Biochemist: The target is an RNA polymerase sigma factor 70 region 4 type 2 domain-containing protein from Ignavibacteriota, possibly just one domain of it.

Target sequence: MDYLNISNKELNQLLEKSKEGDSKAFSDLSKTIRDISYSYFLSKHHQKRIINIDDVEDLTNNVYLAFAEQFEIITMLENWLRRVLFLTFIRWYKRNKSKVSVELNESIIAEINPVSESVNIDASTALSVLEKFSEEKQEIVKLRFWGDLKFSEIAEKMNKNEAAVKKMFYRTLNEIKEKLD

Starting nanobody, numbered sequentially along the chain: QVQLQESGGGLVQPGGSLRLSCAASGFTVDDYFMGWFRQAPGKEREFVAASFSGGGATNYADSVKGRFTISTDNAKNTVYLQMNSLNSGDTAVYYCAAVDVLAGPSTRSDKYAYWGQGTQVTVSS

Predicted starting complex, target first:
């Protein structure tokens, strides 16, 4: 997951260089966009909201195509990407209701307001200050914000207790909020 | 049912200002590229401005940059075009348009799925 190793500042620098015609910056940024998108949709597949893995690949490609068409006019990359990931999934979901169970449909709807409702922090702002935190705290926040992983999935990936991961996540968000004051 | 309704057109003197409104129903403006196009008599419909306000993306035609500003009011589900420093070249019928963000923004009118009826803007001395 290359997106765990790149800062928000680096992402925005790559975007600005891409707008100036830097093909290496565009390639590096495109790889990061694909990595974030794949992780996002793969999480949906593990949660059984996307049954066929080939759909994960297709949705990832759709986000890349949207990025390739729009990058010159993006002013807030983090907000753009989070919103496009969500809209890509929901649009696919509405077209493909026969591929998901009724129980998963209600679960998907109930999760429309997960993380942002508990902390009320803009994603672009939170990610911009995250660089000053420990690598462990950065990983948990990035996996949650970009990967849309449940705390149980983050705990498994990081070989940690789920309650500890959840506690660290919310402490980190509170610390971020304090630094923004 | 998707509907776009423009308003705010009229007669204005050169150098004046005007604000166009586009009230949308049947979808949330925050999830779309909302655009403005214009068409002068005998000319092709041309791009003016577009925005995806939910994702922080905006685009302006070179001829209106610095003079026109596109914005949204999500509570009213309405898109605005603030037009300043108007000149005779701005005289046209102005159209509000929308396209799903995943279909991509375009300066080409044939890419937009939904259109309003248009509102006349006339700049004359």
């Amino acid at each position: 997951m290359d997106y765990l190793n790149i800062s928000n500042k680096e992402l925005n620098q790559l975007l600005e260089k891409s707008k100036e015609g830097d093909s290496k910056a565009f390639s590096d940024l495109s790889k990061t966009i694909r990595d974030i998108s794949y992780s996002y949709f793969l999480s949906k597949h593990h949660q059984k909201r996307i049954i066929n893995i080939d759909d994960v690949e297709d949705l990832t490609n759709n986000v890349y195509l949207a990025f390739a068409e729009q990058f010159e006019i993006i002013t807030m990359l983090e907000n753009w990407l989070r919103r496009v990931l969500f809209l890509t999934f929901i649009r696919w979901y509405k077209r493909n209701k026969s591929k998901v169970s009724v129980e998963l449909n209600e679960s998907i709807i109930a999760e429309i307001n997960p993380v942002s409702e508990s902390v009320n922090i803009d994603a672009s702002t939170a990610l911009s200050v995250l660089e000053k935190f420990s690598e462990e705290k950065q990983e948990i926040v990035k996996l949650r914000f970009w990967g849309d992983l449940k705390f149980s999935e983050i705990a498994e990936k990081m070989n940690k207790n789920e309650a500890a991961v959840k506690k660290m996540f919310y402490r980190t968000l509170n610390e971020i909020k304090e630094k923004l004051d | 049912q998707v509907q776009l309704q423009e308003s705010g057109g009229g007669l204005v003197q050169p150098g004046g200002s005007l604000r166009l409104s586009c009230a949308a129903s049947g979808f949330t403006v925050d999830d779309y590229f909302m655009g403005w196009f214009r068409q002068a008599p005998g000319k092709e419909r041309e791009f003016v401005a577009a925005s995806f306000s939910g994702g922080g993306a905006t685009n302006y035609a070179d001829s209106v940059k610095g003079r026109f500003t596109i914005s949204t009011d999500n509570a009213k589900n309405t898109v605005y075009l603030q037009m300043n420093s108007l000149n005779s070249g701005d005289t046209a019928v102005y159209y509000c348009a929308a396209v799903d963000v995943l279909a991509g923004p375009s300066t080409r009118s044939d890419k937009y799925a939904y259109w309003g009826q248009g509102t006349q803007v006339t700049v004359s001395s």

Structural biologist: Every structure and change in binding we discuss is a computer prediction, with no laboratory measurement behind it.

Biochemist: The first round is D30N, in the nanobody's CDR1. What happens?

Structural biologist: Computed binding stays about level. Asp30 only grazes the target's Arg83, and Asn30 makes no lasting contact. Removing a charge from so marginal a position apparently costs little. The starting sequence remains the working design.

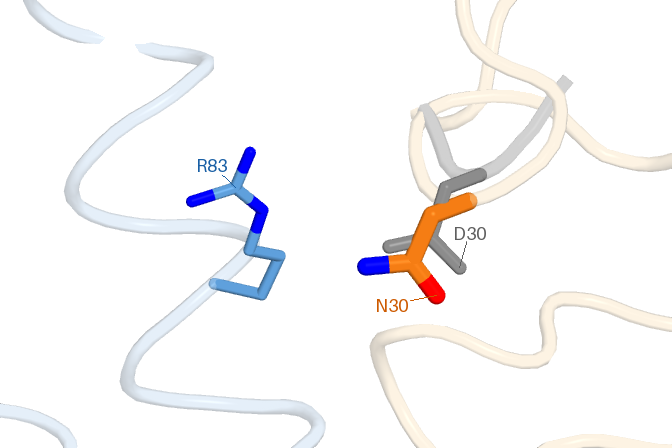
D30N beside the target's Arg83, with the old side chain in gray, the new one in orange and target residues in blue. Each close-up shows one of several predicted models, with close polar atoms joined by dashes; the discussion ignores those that don't recur across predictions.

Biochemist: What about G55A+A57R, in CDR2?

Structural biologist: Computed binding goes down sharply. Gly55 normally forms a backbone-to-backbone hydrogen bond with the target's Trp80, while Ala57 rests against its Ile73. The variant has no reliable predicted placement. Alanine may restrict a turn that needs glycine, or arginine may be too bulky, but I can't separate the two. Neither is kept.

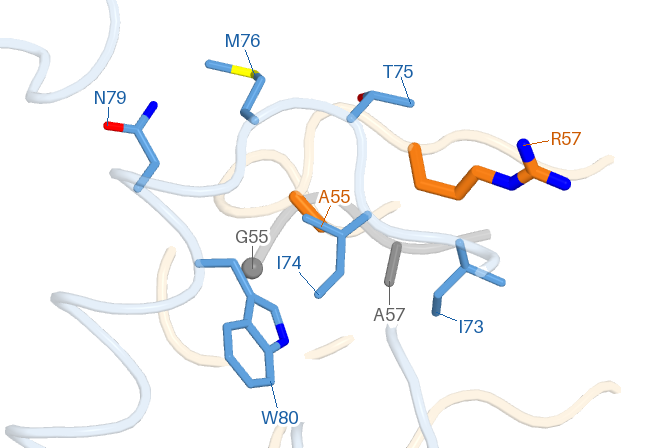
G55A+A57R with the target's Ile73 to Met76, Asn79 and Trp80.

Biochemist: And F33I, in CDR1?

Structural biologist: That sends computed binding down. Phe33 lies against the target's Gln70 and Ile73, and with isoleucine the complex can't be placed with confidence. Both side chains are hydrophobic, so I suspect the ring's reach and flat shape matter. Phe33 stays.

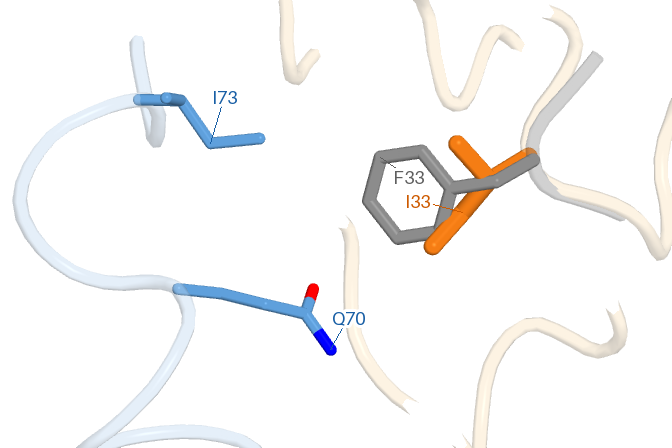
F33I with the target's Gln70 and Ile73.

Biochemist: Next is T58I+G104S, in CDR2 and CDR3.

Structural biologist: Computed binding goes up, and both mutations enter the working design. Ile58 keeps the hydrogen bond that Thr58 makes with the target's Ile73, which runs between backbones and needs no particular side chain. Gly104 brushes the target's Glu69 and Gln70, whereas Ser104 has no stable contact, and the binder's Pro105 comes away from Gln70 and Ile73. These contacts don't explain the gain, and neither mutation can be credited alone.

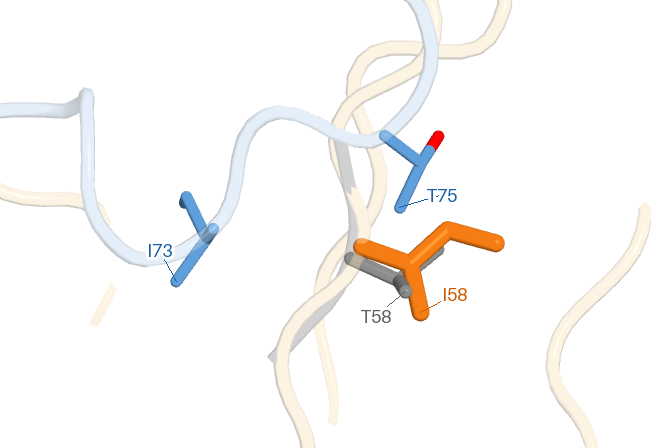
T58I with the target's Ile73 and Thr75.

Biochemist: How does L102P, in CDR3, compare with that?

Structural biologist: Down goes computed binding. Leu102 sits against the target's Thr88, and proline adds Ala66 and Val84. However, hydrogen bonds disappear from the backbone of the binder's Val101 to the target's Gln70, and between the binder's Asp31 and the target's Arg91. Proline's rigid ring may reshape the loop at a cost greater than the extra packing repays. Leucine is retained.

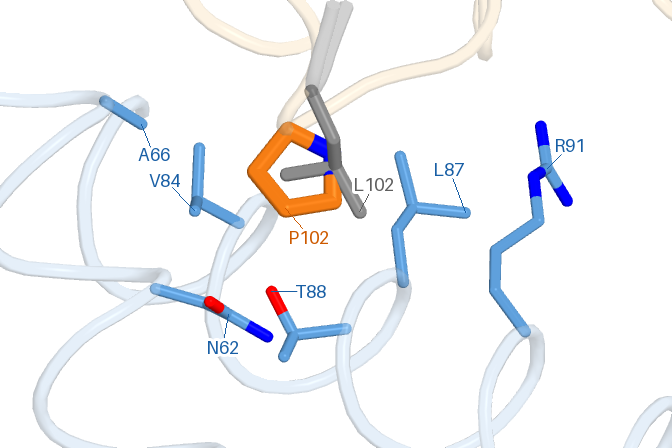
L102P among the target's Asn62, Ala66, Val84, Leu87, Thr88 and Arg91.

Biochemist: What does D31N+L102F do?

Structural biologist: It brings computed binding up, and the pair is carried forward. Phe102 spreads beyond the target's Thr88 to Ala66, Val84, Leu87 and Arg91, a largely nonpolar helical surface that should suit a broad ring. Asn31 trades aspartate's salt bridge with the target's Arg83 for a hydrogen bond, keeps touching Leu87 and loses the bond to Arg91.

Elsewhere, the binder's Asp30 takes up a salt bridge and a backbone hydrogen bond with Arg83, its Ser104 meets the target's Glu69, and its Asp100 stops leaning on Arg91. The ring is a plausible contributor, but the gain belongs to the pair.

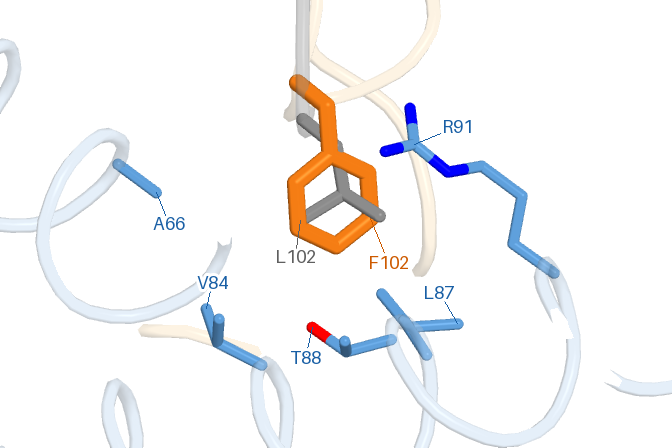
L102F among the target's Ala66, Val84, Leu87, Thr88 and Arg91.

Biochemist: Then S106F, farther along CDR3?

Structural biologist: There is no real change in computed binding. Ser106 hardly reaches the target's Ile73, while phenylalanine covers both Ile73 and Glu69, and the binder's Ser104 gains a hydrogen bond to Glu69. Meanwhile, the binder's Gly56 loses its backbone bond to the target's Met76. The gains and the loss may cancel. We keep Ser106.

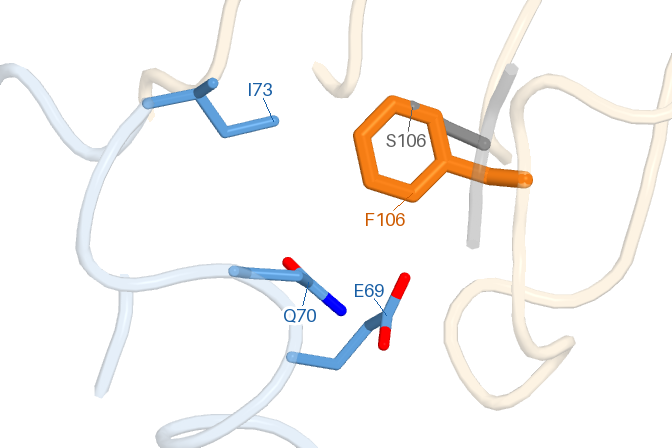
S106F with the target's Glu69, Gln70 and Ile73.

Biochemist: Back in CDR2, what about F52T?

Structural biologist: Computed binding goes down a long way, so Phe52 stays. Its ring nestles among the target's Trp80, Arg83, Val84 and Leu87, and threonine holds on to none of them. The binder's Asn31 also leaves Leu87, and backbone bonds from its Asp30 to Arg83 and its Gly55 to Trp80 vanish. New contacts, from Gly55 to the target's Thr75 and from Pro105 to Gln70 and Ile73, don't compensate. The ring looks like an anchor that also positions its neighbours.

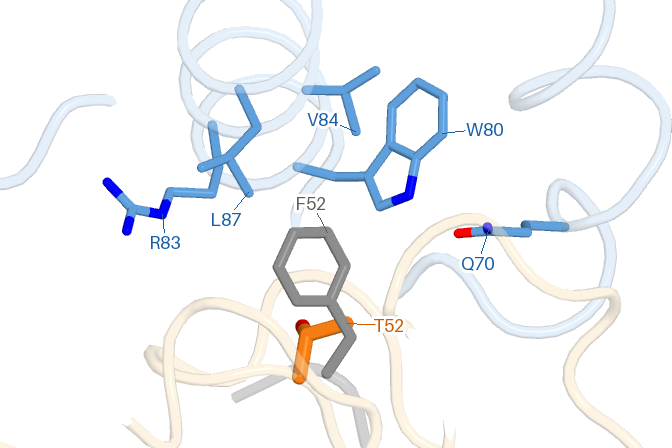
F52T with the target's Gln70, Trp80, Arg83, Val84 and Leu87.

Biochemist: And F102V?

Structural biologist: With valine, computed binding goes down. Of the target surface that Phe102 covers, only Thr88 remains in contact, and Ala66, Val84, Leu87 and Arg91 are lost. Leucine also touches only Thr88, so that alone may not be the whole explanation, but a short side chain branching near the backbone seems a poor fit. The working design keeps Phe102.

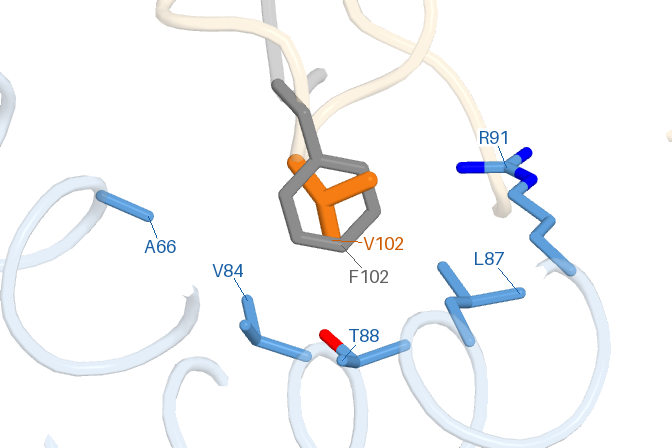
F102V among the target's Ala66, Val84, Leu87, Thr88 and Arg91.

Biochemist: What comes of G56S, in CDR2?

Structural biologist: Computed binding goes up, and Ser56 joins the working design. It preserves glycine's backbone hydrogen bonds with the target's Thr75 and Met76, and adds packing against Met76, Asn79 and Trp80. A small side chain apparently fills spare room where this target loop meets a helix.

The surroundings adjust too. The binder's Ser53 settles against the target's Arg83, and its Gly55 switches hydrogen-bond partner from Trp80 to Thr75. Its Asp30 gives up the backbone bond to Arg83, and its Phe102 leaves Ala66.

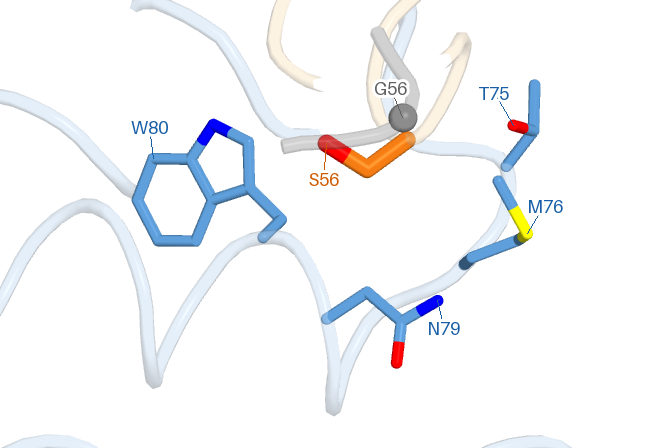
G56S with the target's Thr75, Met76, Asn79 and Trp80.

Biochemist: N31D+F102L restores the starting residues at both positions. How does that fare?

Structural biologist: Computed binding is essentially unchanged. Leu102 keeps the target's Thr88 but lacks the ring's contacts with Leu87 and Arg91. Asp31 regains its salt bridge to Arg83 and its backbone hydrogen bond with Arg91, still touching Leu87. The binder's Asp100 also packs and forms a salt bridge with Arg91, and its Pro105 meets the target's Glu69.

Charge pairing may be standing in for aromatic packing. The earlier advantage of Asn31 with Phe102 isn't evident now that Ser56 is present, though both stay in the working design.

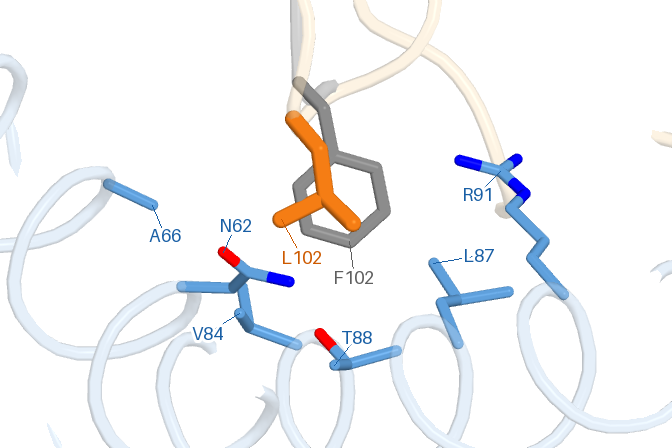
F102L among the target's Asn62, Ala66, Val84, Leu87, Thr88 and Arg91.

Biochemist: What about a different ring, with F52H?

Structural biologist: Computed binding goes down steeply, and we keep phenylalanine. In place of Phe52's packing on the target's Trp80, Arg83, Val84 and Leu87, there is no dependable binding arrangement to inspect. Histidine is smaller and more polar. Taken with threonine, that suggests this site wants a large nonpolar surface.

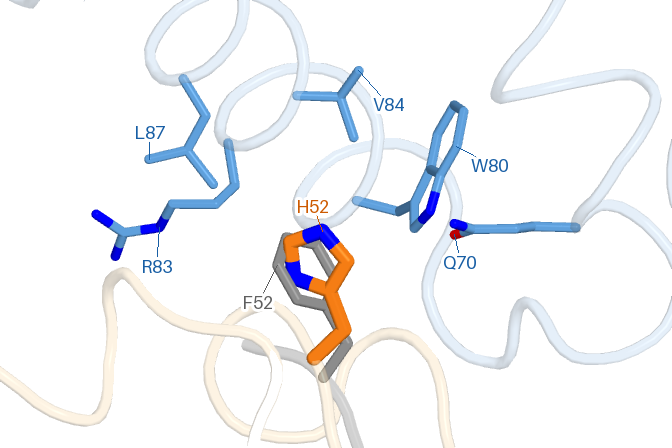
F52H with the target's Gln70, Trp80, Arg83, Val84 and Leu87.

Biochemist: And A113D, toward the end of CDR3?

Structural biologist: Computed binding holds about steady. Neither alanine nor aspartate makes a persistent contact with the target, so the added charge presumably has nothing there to attract or repel. The mutation isn't adopted.

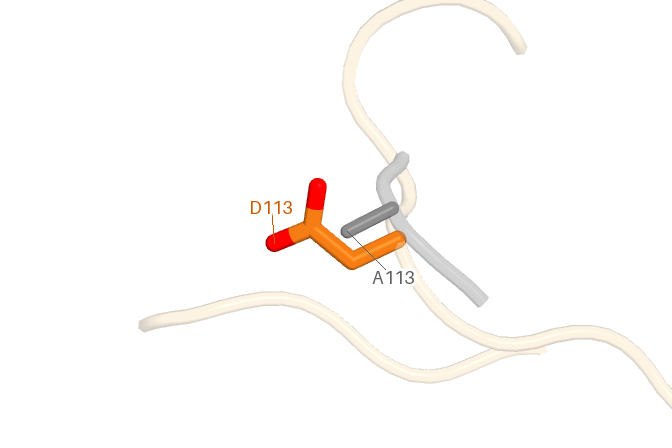
A113D, with no target residue near enough to be drawn.

Biochemist: How about N59Y, in CDR2?

Structural biologist: Tyrosine takes computed binding down. It rests on the target's Ile73 just as Asn59 does, and the binder's Pro105 picks up a contact with Gln70. Nothing in those contacts accounts for the decline, although the larger side chain evidently finds no new partner. Asn59 remains.

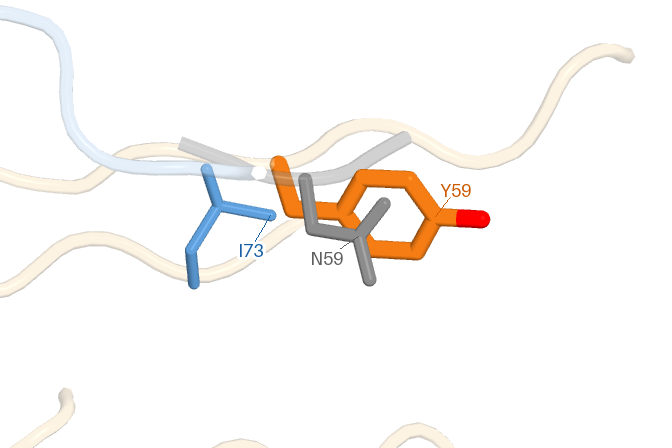
N59Y beside the target's Ile73.

Biochemist: What happens with A57T, in the same loop?

Structural biologist: Computed binding goes down here as well. Ala57 touches the target's Ile73, while threonine also reaches Ile74 and Trp80, and the binder's Phe102 regains Ala66. More contact needn't mean a better fit. My guess is that a branched, polar side chain is awkward in a snug hydrophobic spot beside CDR2's backbone bonds. Alanine is kept.

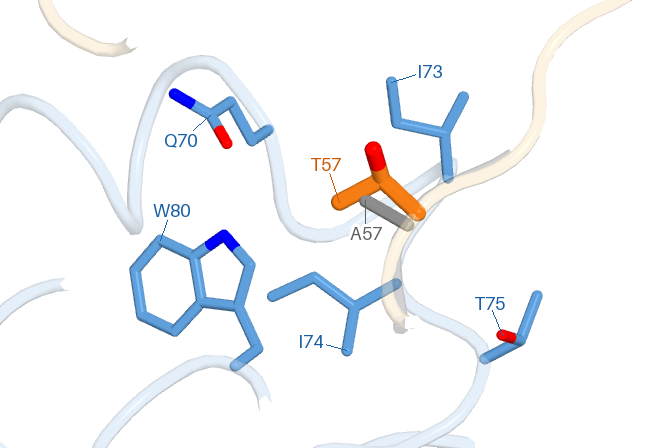
A57T with the target's Gln70, Ile73, Ile74, Thr75 and Trp80.

Biochemist: And S53R, also in CDR2?

Structural biologist: The result is a large step down in computed binding. Ser53 lies against the target's Arg83, and the arginine variant yields no trustworthy placement. A long, positive side chain beside another arginine could cause both crowding and repulsion, though that is an inference from the working design's structure. Ser53 stays.

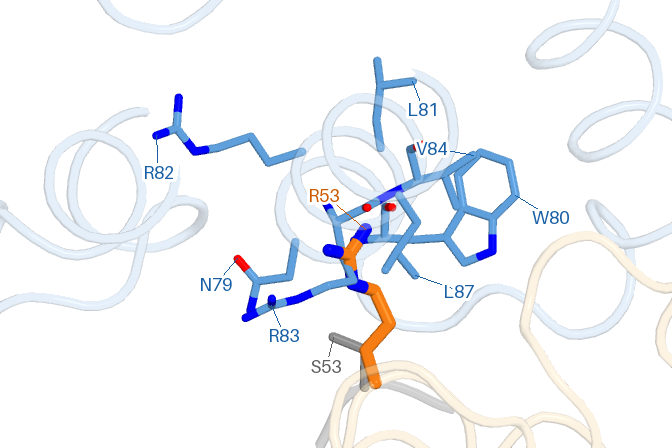
S53R laid onto the working design's pose, with the target's Asn79 to Val84 and Leu87.

Biochemist: What does F33R+F102Y give, across CDR1 and CDR3?

Structural biologist: Computed binding goes down, and both phenylalanines are retained. Arg33 hydrogen-bonds to the target's Gln70 but gives up Phe33's packing on Gln70 and Ile73. Tyr102 keeps the target's Thr88 and Arg91, loses Leu87, reaches Asn62 and Ala66, and adds a hydrogen bond to Thr88. Losing the ring at 33 would fit the isoleucine result, but tyrosine isn't tested alone, so its share is unknown.

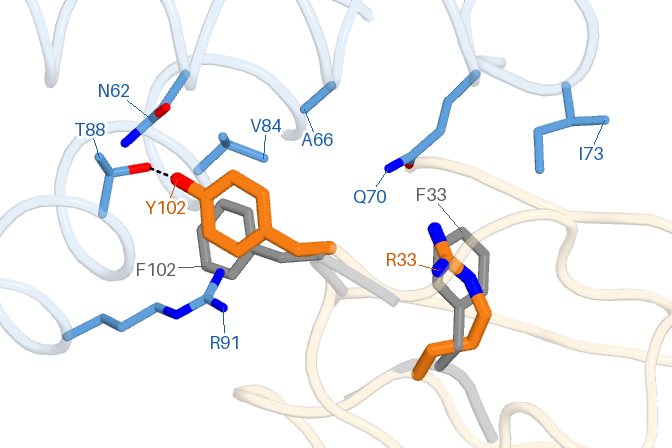
F33R+F102Y with the target's Asn62, Ala66, Gln70, Ile73, Val84, Thr88 and Arg91.

Biochemist: And S53D?

Structural biologist: Computed binding barely moves. Asp53 keeps serine's packing on the target's Arg83 and adds a salt bridge to it, while the binder's Phe102 gains a contact with Val84. But the binder's Asp30 loses its own salt bridge to Arg83, so the arginine seems simply to change partners. The working design keeps serine.

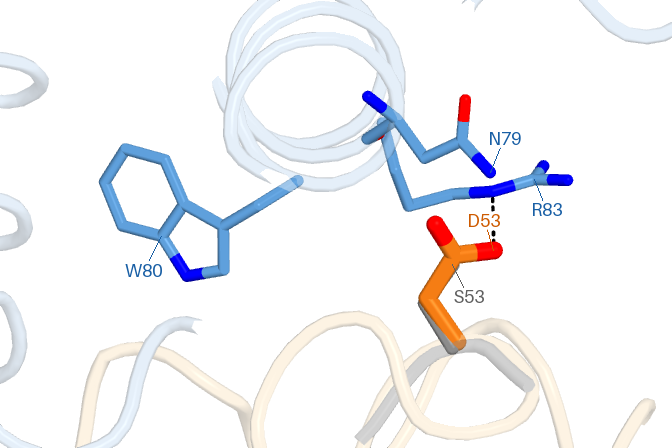
S53D with the target's Asn79, Trp80 and Arg83.

Biochemist: Which design comes out best overall?

Structural biologist: The one carrying D31N+G56S+T58I+L102F+G104S. Its computed binding is far above the starting nanobody's, and its interface is predicted with confidence.

Final sequence: QVQLQESGGGLVQPGGSLRLSCAASGFTVDNYFMGWFRQAPGKEREFVAASFSGGSAINYADSVKGRFTISTDNAKNTVYLQMNSLNSGDTAVYYCAAVDVFASPSTRSDKYAYWGQGTQVTVSS

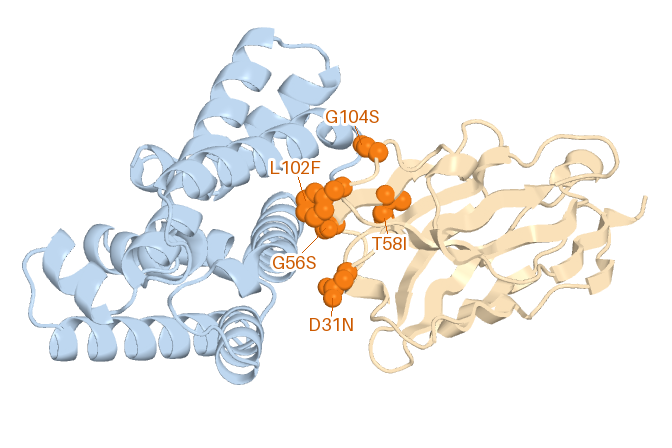
The whole final complex, with the target in pale blue, the binder in pale orange and the side chains that differ from the start as orange spheres.

Biochemist: So what does this target want from a binder?

Structural biologist: The predictions favor nonpolar rings against its helices and a close-fitting CDR2 along its loop. The binder's Phe52, set among the target's Trp80, Arg83, Val84 and Leu87, is the clearest anchor, and its Phe33 is favored over Gln70 and Ile73. Position 102, by the target's Thr88, suits a sizeable hydrophobic residue: phenylalanine, or leucine when accompanied by Asp31.

In CDR2, the binder's Gly55, Ser56 and Ile58 form backbone hydrogen bonds with the target's Ile73, Thr75 and Met76. Small side chains are preferred here, with serine at 56 and alanine at 57, and asparagine does better than tyrosine at 59. In CDR3, Val101 and Ser104 supply hydrogen bonds to the target's Gln70 and Glu69.

Around the target's Arg83, the predictions favor neutral polar or acidic residues at binder positions 30, 31 and 53, with no clear reward for adding another acid. They argue against arginine at 53, smaller or more polar replacements for Phe52, isoleucine at 33, proline or valine at 102, and adding bulk merely to touch more of the target.